Interviewer: The target is a DUF2845 domain-containing protein from Oscillatoriales.

Its sequence is: MISWLTFNEGFSRFQISKILLTVFAWSWGLPVFAQGQVLITPNFRIEIERLCPQGVVVCDHIRYVGTDRKTGSSINLMGRSHHTTGADGVTPSRFLGYVFENGEYKYIISTEGQLRILQGETVILEEKGEWQ

The starting minibinder is: SEEIKRELIKEIKDSKRLKKEFLEAVASKDGKFQKELEYYYAQFEEKDKNLQKLIKKLEKTEDVNEAEEIFSKIDEIKFEQRYLIKKVKRLN

Computed backbone of the complex, before any changes:
């Protein structure tokens, strides 16, 4: 039984197209189908949203919103995909997660859900969270 | 070369497994989530389309540095696809 084909016919293209056009036309609030990623650590709620067009894989336009879970204070940062480098020392090789810079501070979020904040070269905070 | 071919076979297998996992997760959900499922399906399908383009490009790639860049892009898409699978599974 080919359930994918049956599922596709149950979700007609007409219904998908109408929903996408309506939702994206005039929405500035939090959409029911929010596209961002959420990481919850002991002290923070972190929202990450890629702002590059679909199909751009190594994105350098990513939004970070970190909220202190006890105080409600938040910050907004812009950042990029974080990668290892290949054998030539410059070519991206492995996706590690995200990196955001704020003056002398650097916020690093791993695909495994770890948040690290550096001041200069010093790690001042390190918390393991869970992707939501 | 030989390493690129081994990694290519792995990426083809991984792409099929992720799509199977996604479709199984969607099939397990109550119809009351139709709007959410349609949204996640559209997102997953777009990422799978881009993933297949990269796999095809990798098949033709002989340069090690170019192959590593393609693998990096594939890694990122696979992370996004796993996140979409998690979102579907959390619908209850």

Designer: Every structure and every effect on binding here is computed rather than measured.

Interviewer: Binder Phe79 rests against target Phe95, Tyr98, Thr111 and Trp131, while binder Tyr41 has no steady contact. Would Tyr41→Leu/Phe79→Asn be expected to raise or lower binding?

Designer: Lower it sharply, most likely. No reliable complex emerges. A small polar asparagine probably cannot replace a ring in that aromatic patch, though the two mutations are not separated.

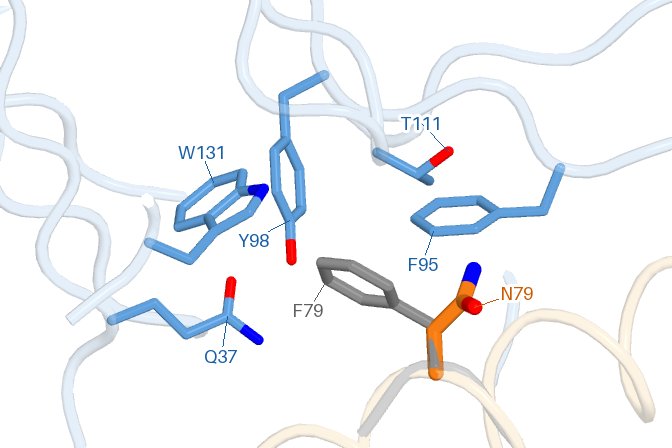
Phe79→Asn overlaid on the parent pose, with the old side chain gray, the new one orange, and target Gln37, Phe95, Tyr98, Thr111 and Trp131 blue. The close-ups each come from a single predicted structure, whose polar contacts are dashed; some don't hold up in repeat predictions, and the text doesn't count them.

Interviewer: Binder Leu54 grazes target Val57. If the parent sequence acquires Leu54→Phe, which way does predicted binding move?

Designer: Probably nowhere. The ring leans on Val57 and the binder shifts, but the added contact brings no clear benefit, so leucine stays.

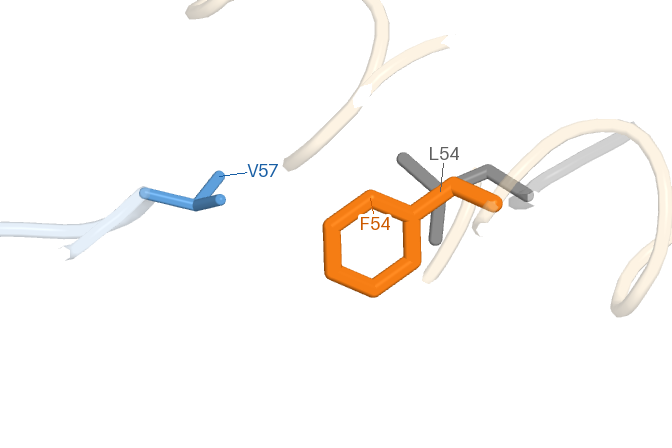
Leu54→Phe beside target Val57.

Interviewer: Binder Glu76 forms a salt bridge with target Arg50, hydrogen-bonds to Ser81 and touches Phe95. Binder Arg90 bonds to the backbone of target Gln132. Is Glu76→Asp/Arg90→Pro predicted to bind less well than the parent sequence?

Designer: Yes, predicted binding is much weaker, with no dependable placement. Aspartate may be too short for those partners, and proline may disrupt the binder's third helix. Either could suffice.

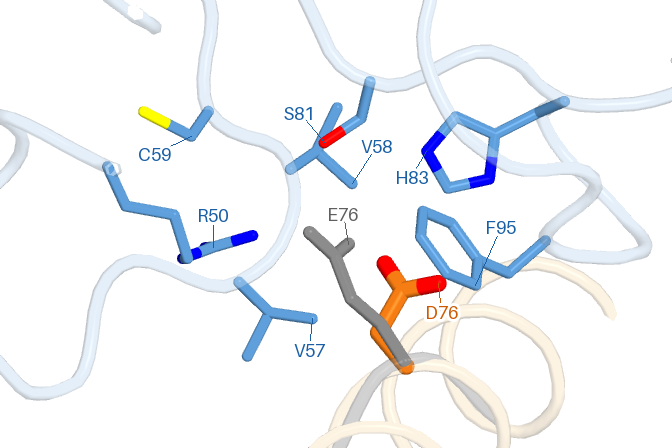
Glu76→Asp overlaid on the parent pose, near target Arg50, Ser81 and Phe95.

Interviewer: Binder Tyr39 contacts target Phe33 and Gln35, and binder Asp75 touches target Phe95. Is Tyr39→Val/Asp75→Phe tolerated?

Designer: No, predicted affinity falls steeply, and the binding position becomes uncertain. Valine cannot keep tyrosine's hydrogen bond to Gln35, and phenylalanine may crowd the aspartate's site, but their effects cannot be separated.

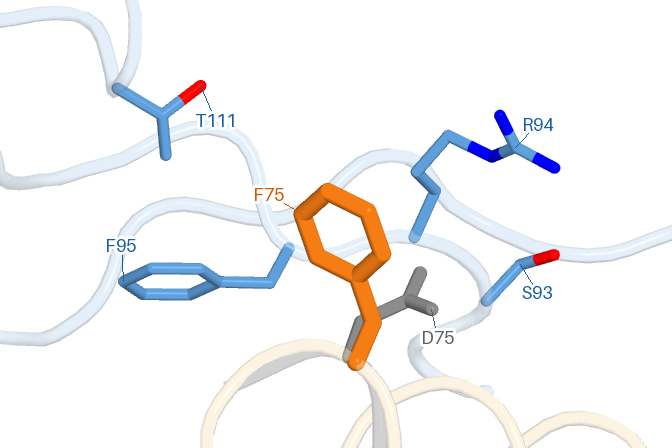
Asp75→Phe overlaid on the parent pose, near target Ser93, Arg94 and Phe95.

Interviewer: Glu11, in the binder's first helix, has no steady target contact. Should Glu11→Asn raise or lower predicted binding?

Designer: Raise it greatly, most likely, and this mutant becomes the parent sequence. Asn11 has no steady contact either, but target Arg94 gains a salt bridge with binder Glu7 and packing from binder Phe71 and Ser72. The effect appears indirect, and the contacts do not show how it arises.

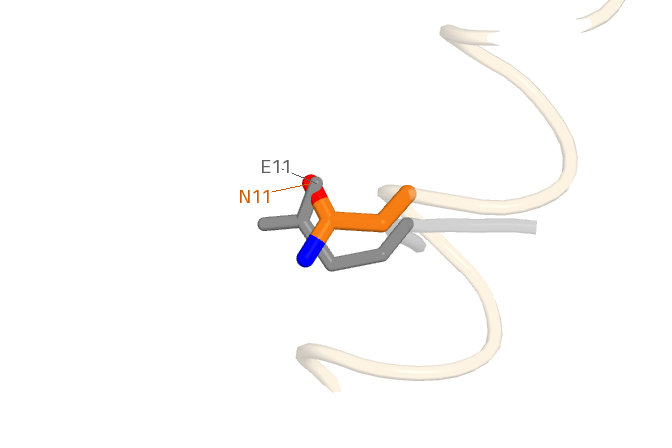
Glu11→Asn, with no target residue close enough to draw.

Interviewer: Binder Glu7 now pairs with target Arg94, and binder Glu68 touches target Ser93. Where would Glu7→Lys/Glu68→Thr take predicted binding?

Designer: Far downward, most likely, leaving no convincing complex. Lysine probably repels the arginine, while the shorter threonine may also lose packing.

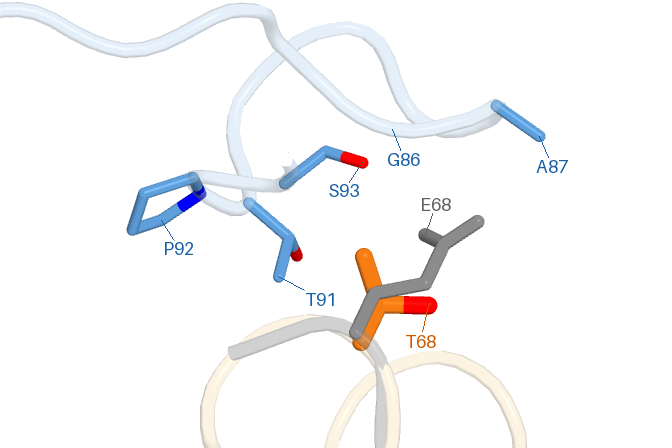
Glu68→Thr near target Gly86, Ala87 and Ser93.

Interviewer: Binder Asn50, in the second helix, just brushes target Gly55. Is the Asn50→Tyr mutant expected to bind less well?

Designer: No, comparable binding is expected. Tyrosine lies against target Gln54 and Gly55, and in the shifted pose binder Lys86 pairs with target Glu130. Binder Ser72 and Lys73 lose some packing, however, perhaps cancelling the gains. The parent sequence stands.

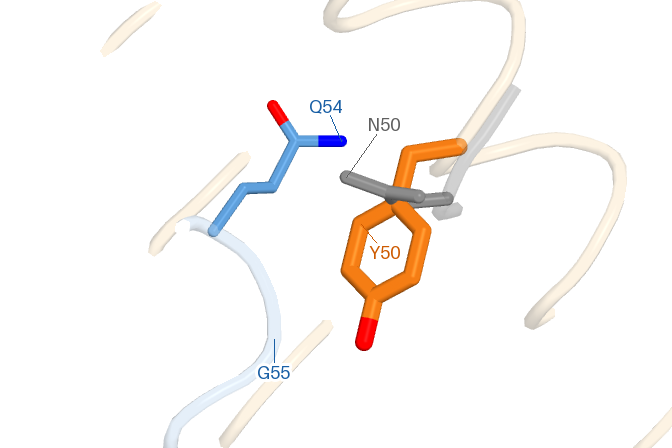
Asn50→Tyr beside target Gln54 and Gly55.

Interviewer: Glu7→Asp shortens the binder's acidic partner for target Arg94. Is that tolerated?

Designer: No, a large loss of affinity is predicted. The salt bridge disappears and the pose moves. Binder Phe71 leaves Arg94, and binder Asp75 loses its bond to the backbone of target Phe95. Charge alone seems insufficient without glutamate's reach.

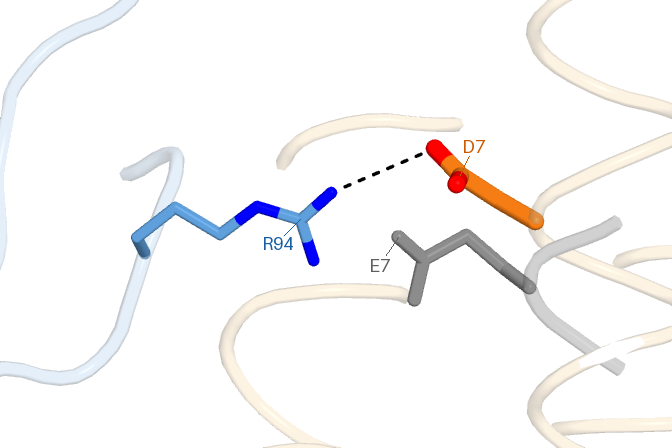
Glu7→Asp with target Arg94.

Interviewer: Binder Glu69 shares a backbone hydrogen bond with target Pro92, and binder Lys73 lies against target Val57 and Val58. Would Glu69→Tyr/Lys73→Leu be expected to raise or lower binding?

Designer: Neither; predicted binding stays about level, so the mutant is not kept. Tyrosine retains the backbone bond and adds packing with target Val58, Thr91 and Pro92. Leucine keeps both valine contacts, but binder Ile77 loses Val57, possibly offsetting any gain.

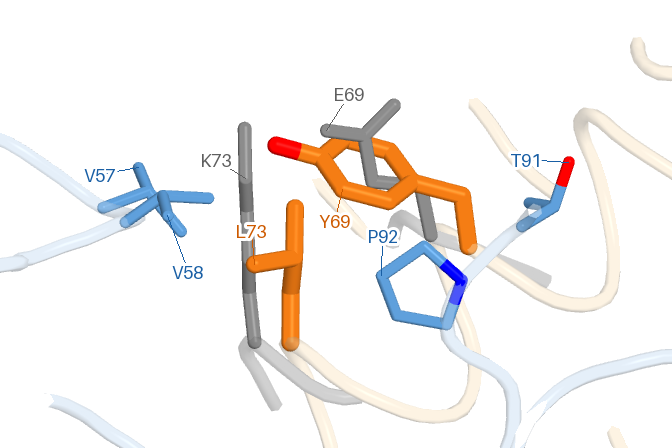
Glu69→Tyr/Lys73→Leu among target Val57, Val58, Thr91 and Pro92.

Interviewer: In the current parent sequence, Tyr39 touches target Ala34. Which way would Tyr39→Glu move computed binding?

Designer: It is predicted to stay flat. Glutamate finds no lasting partner and the pose shifts, suggesting that this tyrosine's contact is dispensable. The mutation is not carried forward.

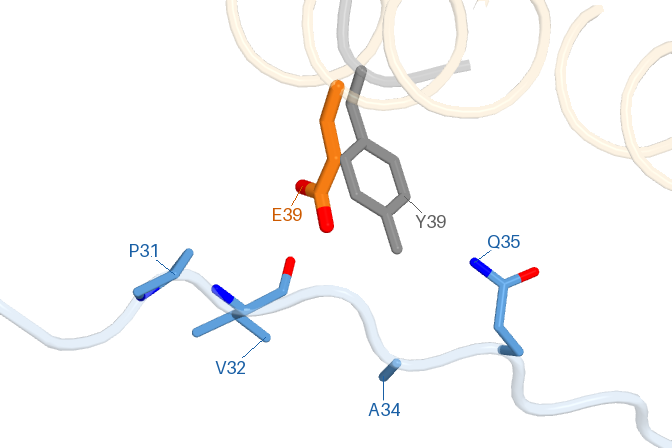
Tyr39→Glu near target Pro31, Val32, Ala34 and Gln35.

Interviewer: Binder Glu46 contacts target Gln54, and binder Ile77 contacts target Val57. Would the Glu46→Lys/Ile77→Leu mutant be expected to bind less well?

Designer: Yes, predicted binding is weaker. Lysine makes no steady contact, and leucine only skims Gln54. Binder Ser72 and Lys73 also lose packing. Together these losses probably outweigh a new salt bridge from binder Lys86 to target Glu130.

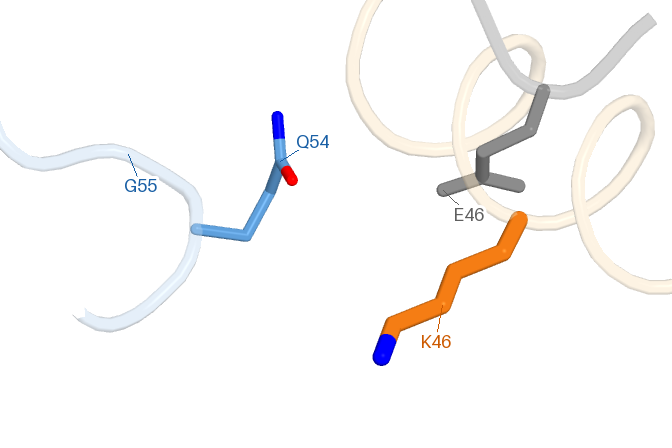
Glu46→Lys near target Gln54 and Gly55.

Interviewer: Phe79→Ile replaces the binder's ring against target Phe95, Tyr98, Thr111 and Trp131. Is it tolerated?

Designer: No, computed affinity drops heavily, and no trustworthy pose remains. Alongside the asparagine mutant, this suggests that the patch needs a broad, flat ring, and that hydrophobicity alone is not enough.

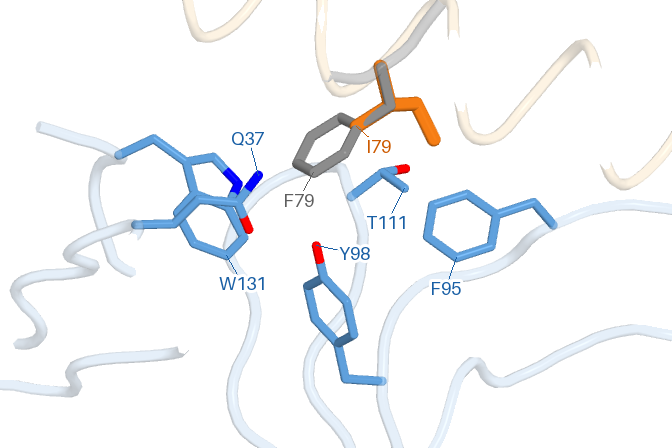
Phe79→Ile overlaid on the parent pose, among target Phe95, Tyr98, Thr111 and Trp131.

Interviewer: Binder Asn50 grazes target Gly55, while binder Lys73 meets target Val57 and Val58. Would Asn50→Tyr/Lys73→Ile be expected to raise or lower binding?

Designer: Raise it, most likely, and both mutations join the parent sequence. Tyrosine covers target Gln54 and Gly55, and isoleucine sits on Val57, although binder Ser72 and Glu76 lose some contacts as the pose shifts. Tyrosine alone is neutral, so isoleucine seems to make the difference, possibly in concert with it. Its branched hydrocarbon may suit the valine, but leucine's neutral result alongside binder Tyr69 suggests that shape or context matters too.

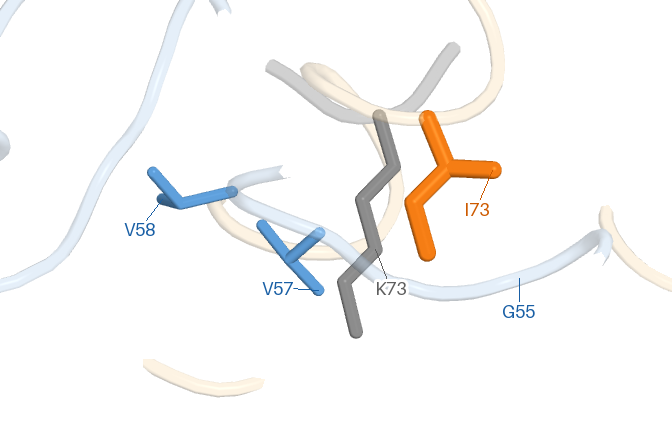
Lys73→Ile beside target Gly55, Val57 and Val58.

Interviewer: Binder Asp75 now pairs with target Arg94 and bonds to the backbone of Phe95. Binder Glu80 lightly touches target Gln37 and Arg50. Where would Asp75→Phe/Glu80→Gln take predicted binding?

Designer: Steeply downward, most likely. In a shifted pose, phenylalanine rests on Arg94 without either polar interaction, while glutamine hydrogen-bonds to target Gln54. Losing the aspartate is the likelier cause, since both mutants carrying Phe75 fare badly.

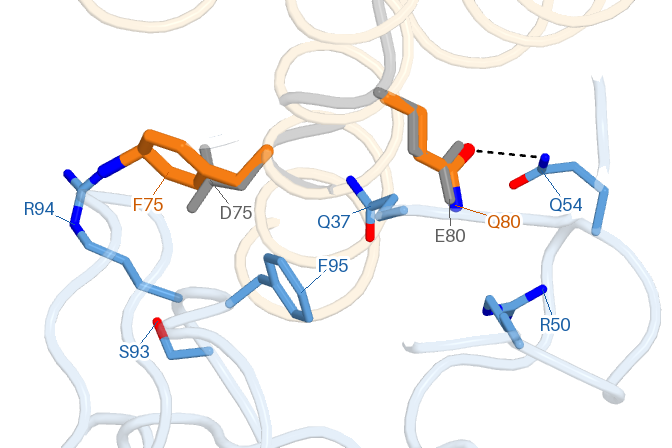
Asp75→Phe/Glu80→Gln with target Arg50, Gln54, Arg94 and Phe95.

Interviewer: Binder Leu54 currently has no steady contact, and binder Glu80 still skims target Gln37 and Arg50. Is Leu54→Phe/Glu80→Gln expected to bind less well?

Designer: No, better binding is predicted, and this becomes the parent sequence. Phenylalanine settles against target Gly55, and glutamine hydrogen-bonds to target Gln54. As the pose adjusts, binder Ile73 reaches Gly55 and binder Glu76 adds packing with Arg50. A closer fit to the target's Gln54 loop may explain the gain, though neither mutation is isolated in this background.

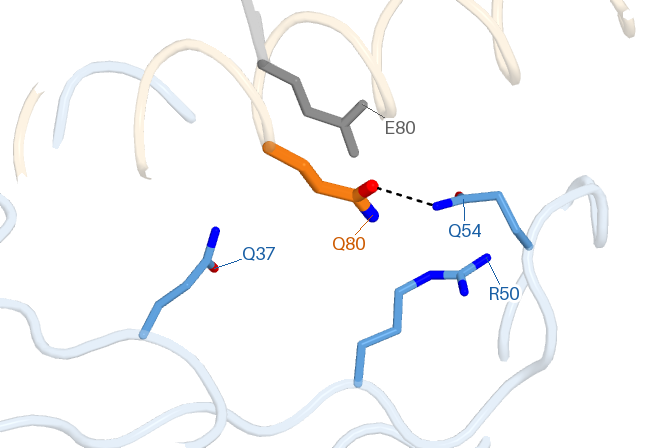
Glu80→Gln near target Gln37, Arg50 and Gln54.

Interviewer: Binder Glu68 touches target Gly86 and Ser93 and bonds to the backbone of Ala87. Binder Glu69 meets target Val57 and Thr91. Is Glu68→Ser/Glu69→Phe tolerated?

Designer: No, much of the predicted affinity is lost, and the binder cannot be placed reliably. Serine is probably too short to reach that backbone. The threonine mutant also points to position 68, while position 69 accepts a ring in an earlier mutant, but all of these involve paired mutations.

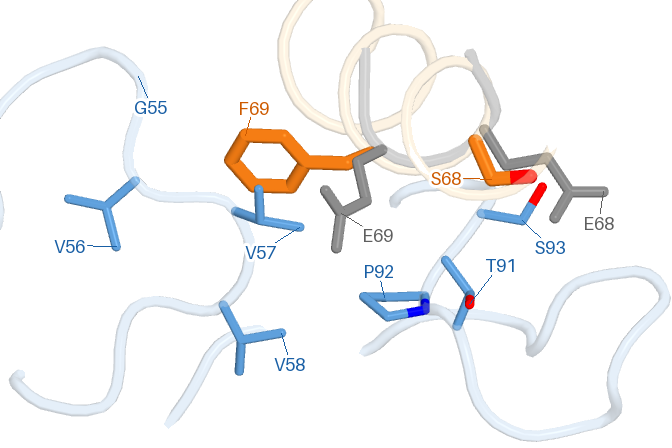
Glu68→Ser/Glu69→Phe overlaid on the parent pose, near target Val57, Thr91, Pro92 and Ser93.

Interviewer: Val26, in the binder's first helix, scarcely reaches target Leu5. Should Val26→Leu raise or lower predicted binding?

Designer: Neither, most likely. The pose moves and leucine merely brushes target Ile19, probably too marginal a contact to matter. Valine stays.

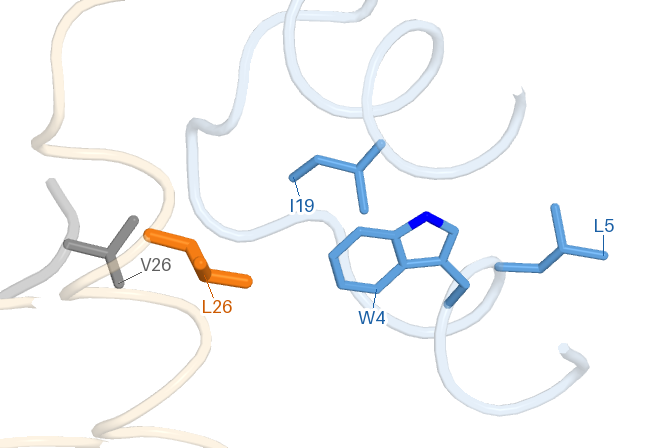
Val26→Leu near target Trp4, Leu5 and Ile19.

Interviewer: Binder Glu46 now lacks a steady partner, while binder Glu76 pairs with target Arg50 and touches Phe95. Which way would Glu46→Asp/Glu76→Leu move predicted binding?

Designer: Far downward, most likely. Aspartate grazes target Gln54, and leucine contacts target Val57, Val58 and Phe95 but cannot form the salt bridge. The pose shifts, and binder Phe54 leaves target Gly55. The lost charge pair is the likeliest cause, though it is not tested alone.

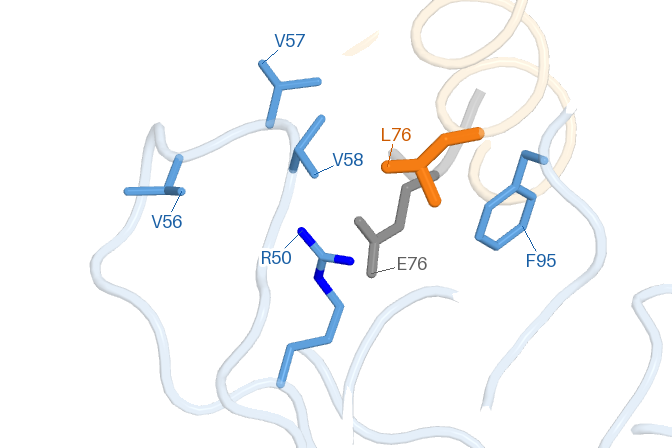
Glu76→Leu among target Arg50, Val57, Val58 and Phe95.

Interviewer: Which design comes out best overall?

Designer: The one carrying Glu11→Asn/Asn50→Tyr/Leu54→Phe/Lys73→Ile/Glu80→Gln. It is predicted to bind far better than the start, with a confidently modelled interface.

Its sequence is: SEEIKRELIKNIKDSKRLKKEFLEAVASKDGKFQKELEYYYAQFEEKDKYLQKFIKKLEKTEDVNEAEEIFSIIDEIKFQQRYLIKKVKRLN

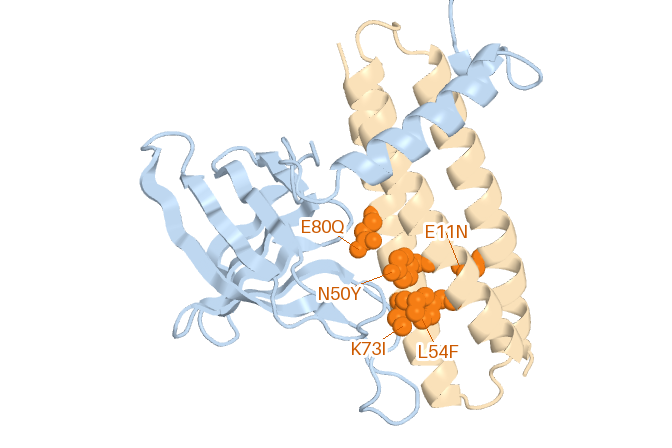
The final complex, with the target pale blue, the binder pale orange and side chains that differ from the start as orange spheres.

Interviewer: What does this target want from a binder?

Designer: The predictions favor an interface carried mainly by the binder's third helix, with an aromatic ring at position 79 against target Phe95, Tyr98 and Trp131. They also favor acids of suitable length: binder Glu7 and Asp75 for target Arg94, binder Glu76 for target Arg50, and binder Glu68 for the backbone of target Ala87. Single mutations support Phe79 and Glu7, while the others are inferred from pairs.

Along the target loop from Gln54 to Val57, the predictions favor the uncharged combination of binder Tyr50, Phe54, Ile73 and Gln80. Away from the contact surface, they prefer asparagine to glutamate at binder position 11. They disfavor replacing the ring at 79 with a smaller side chain, shortening the key acids, or trading their polar interactions for hydrophobic bulk.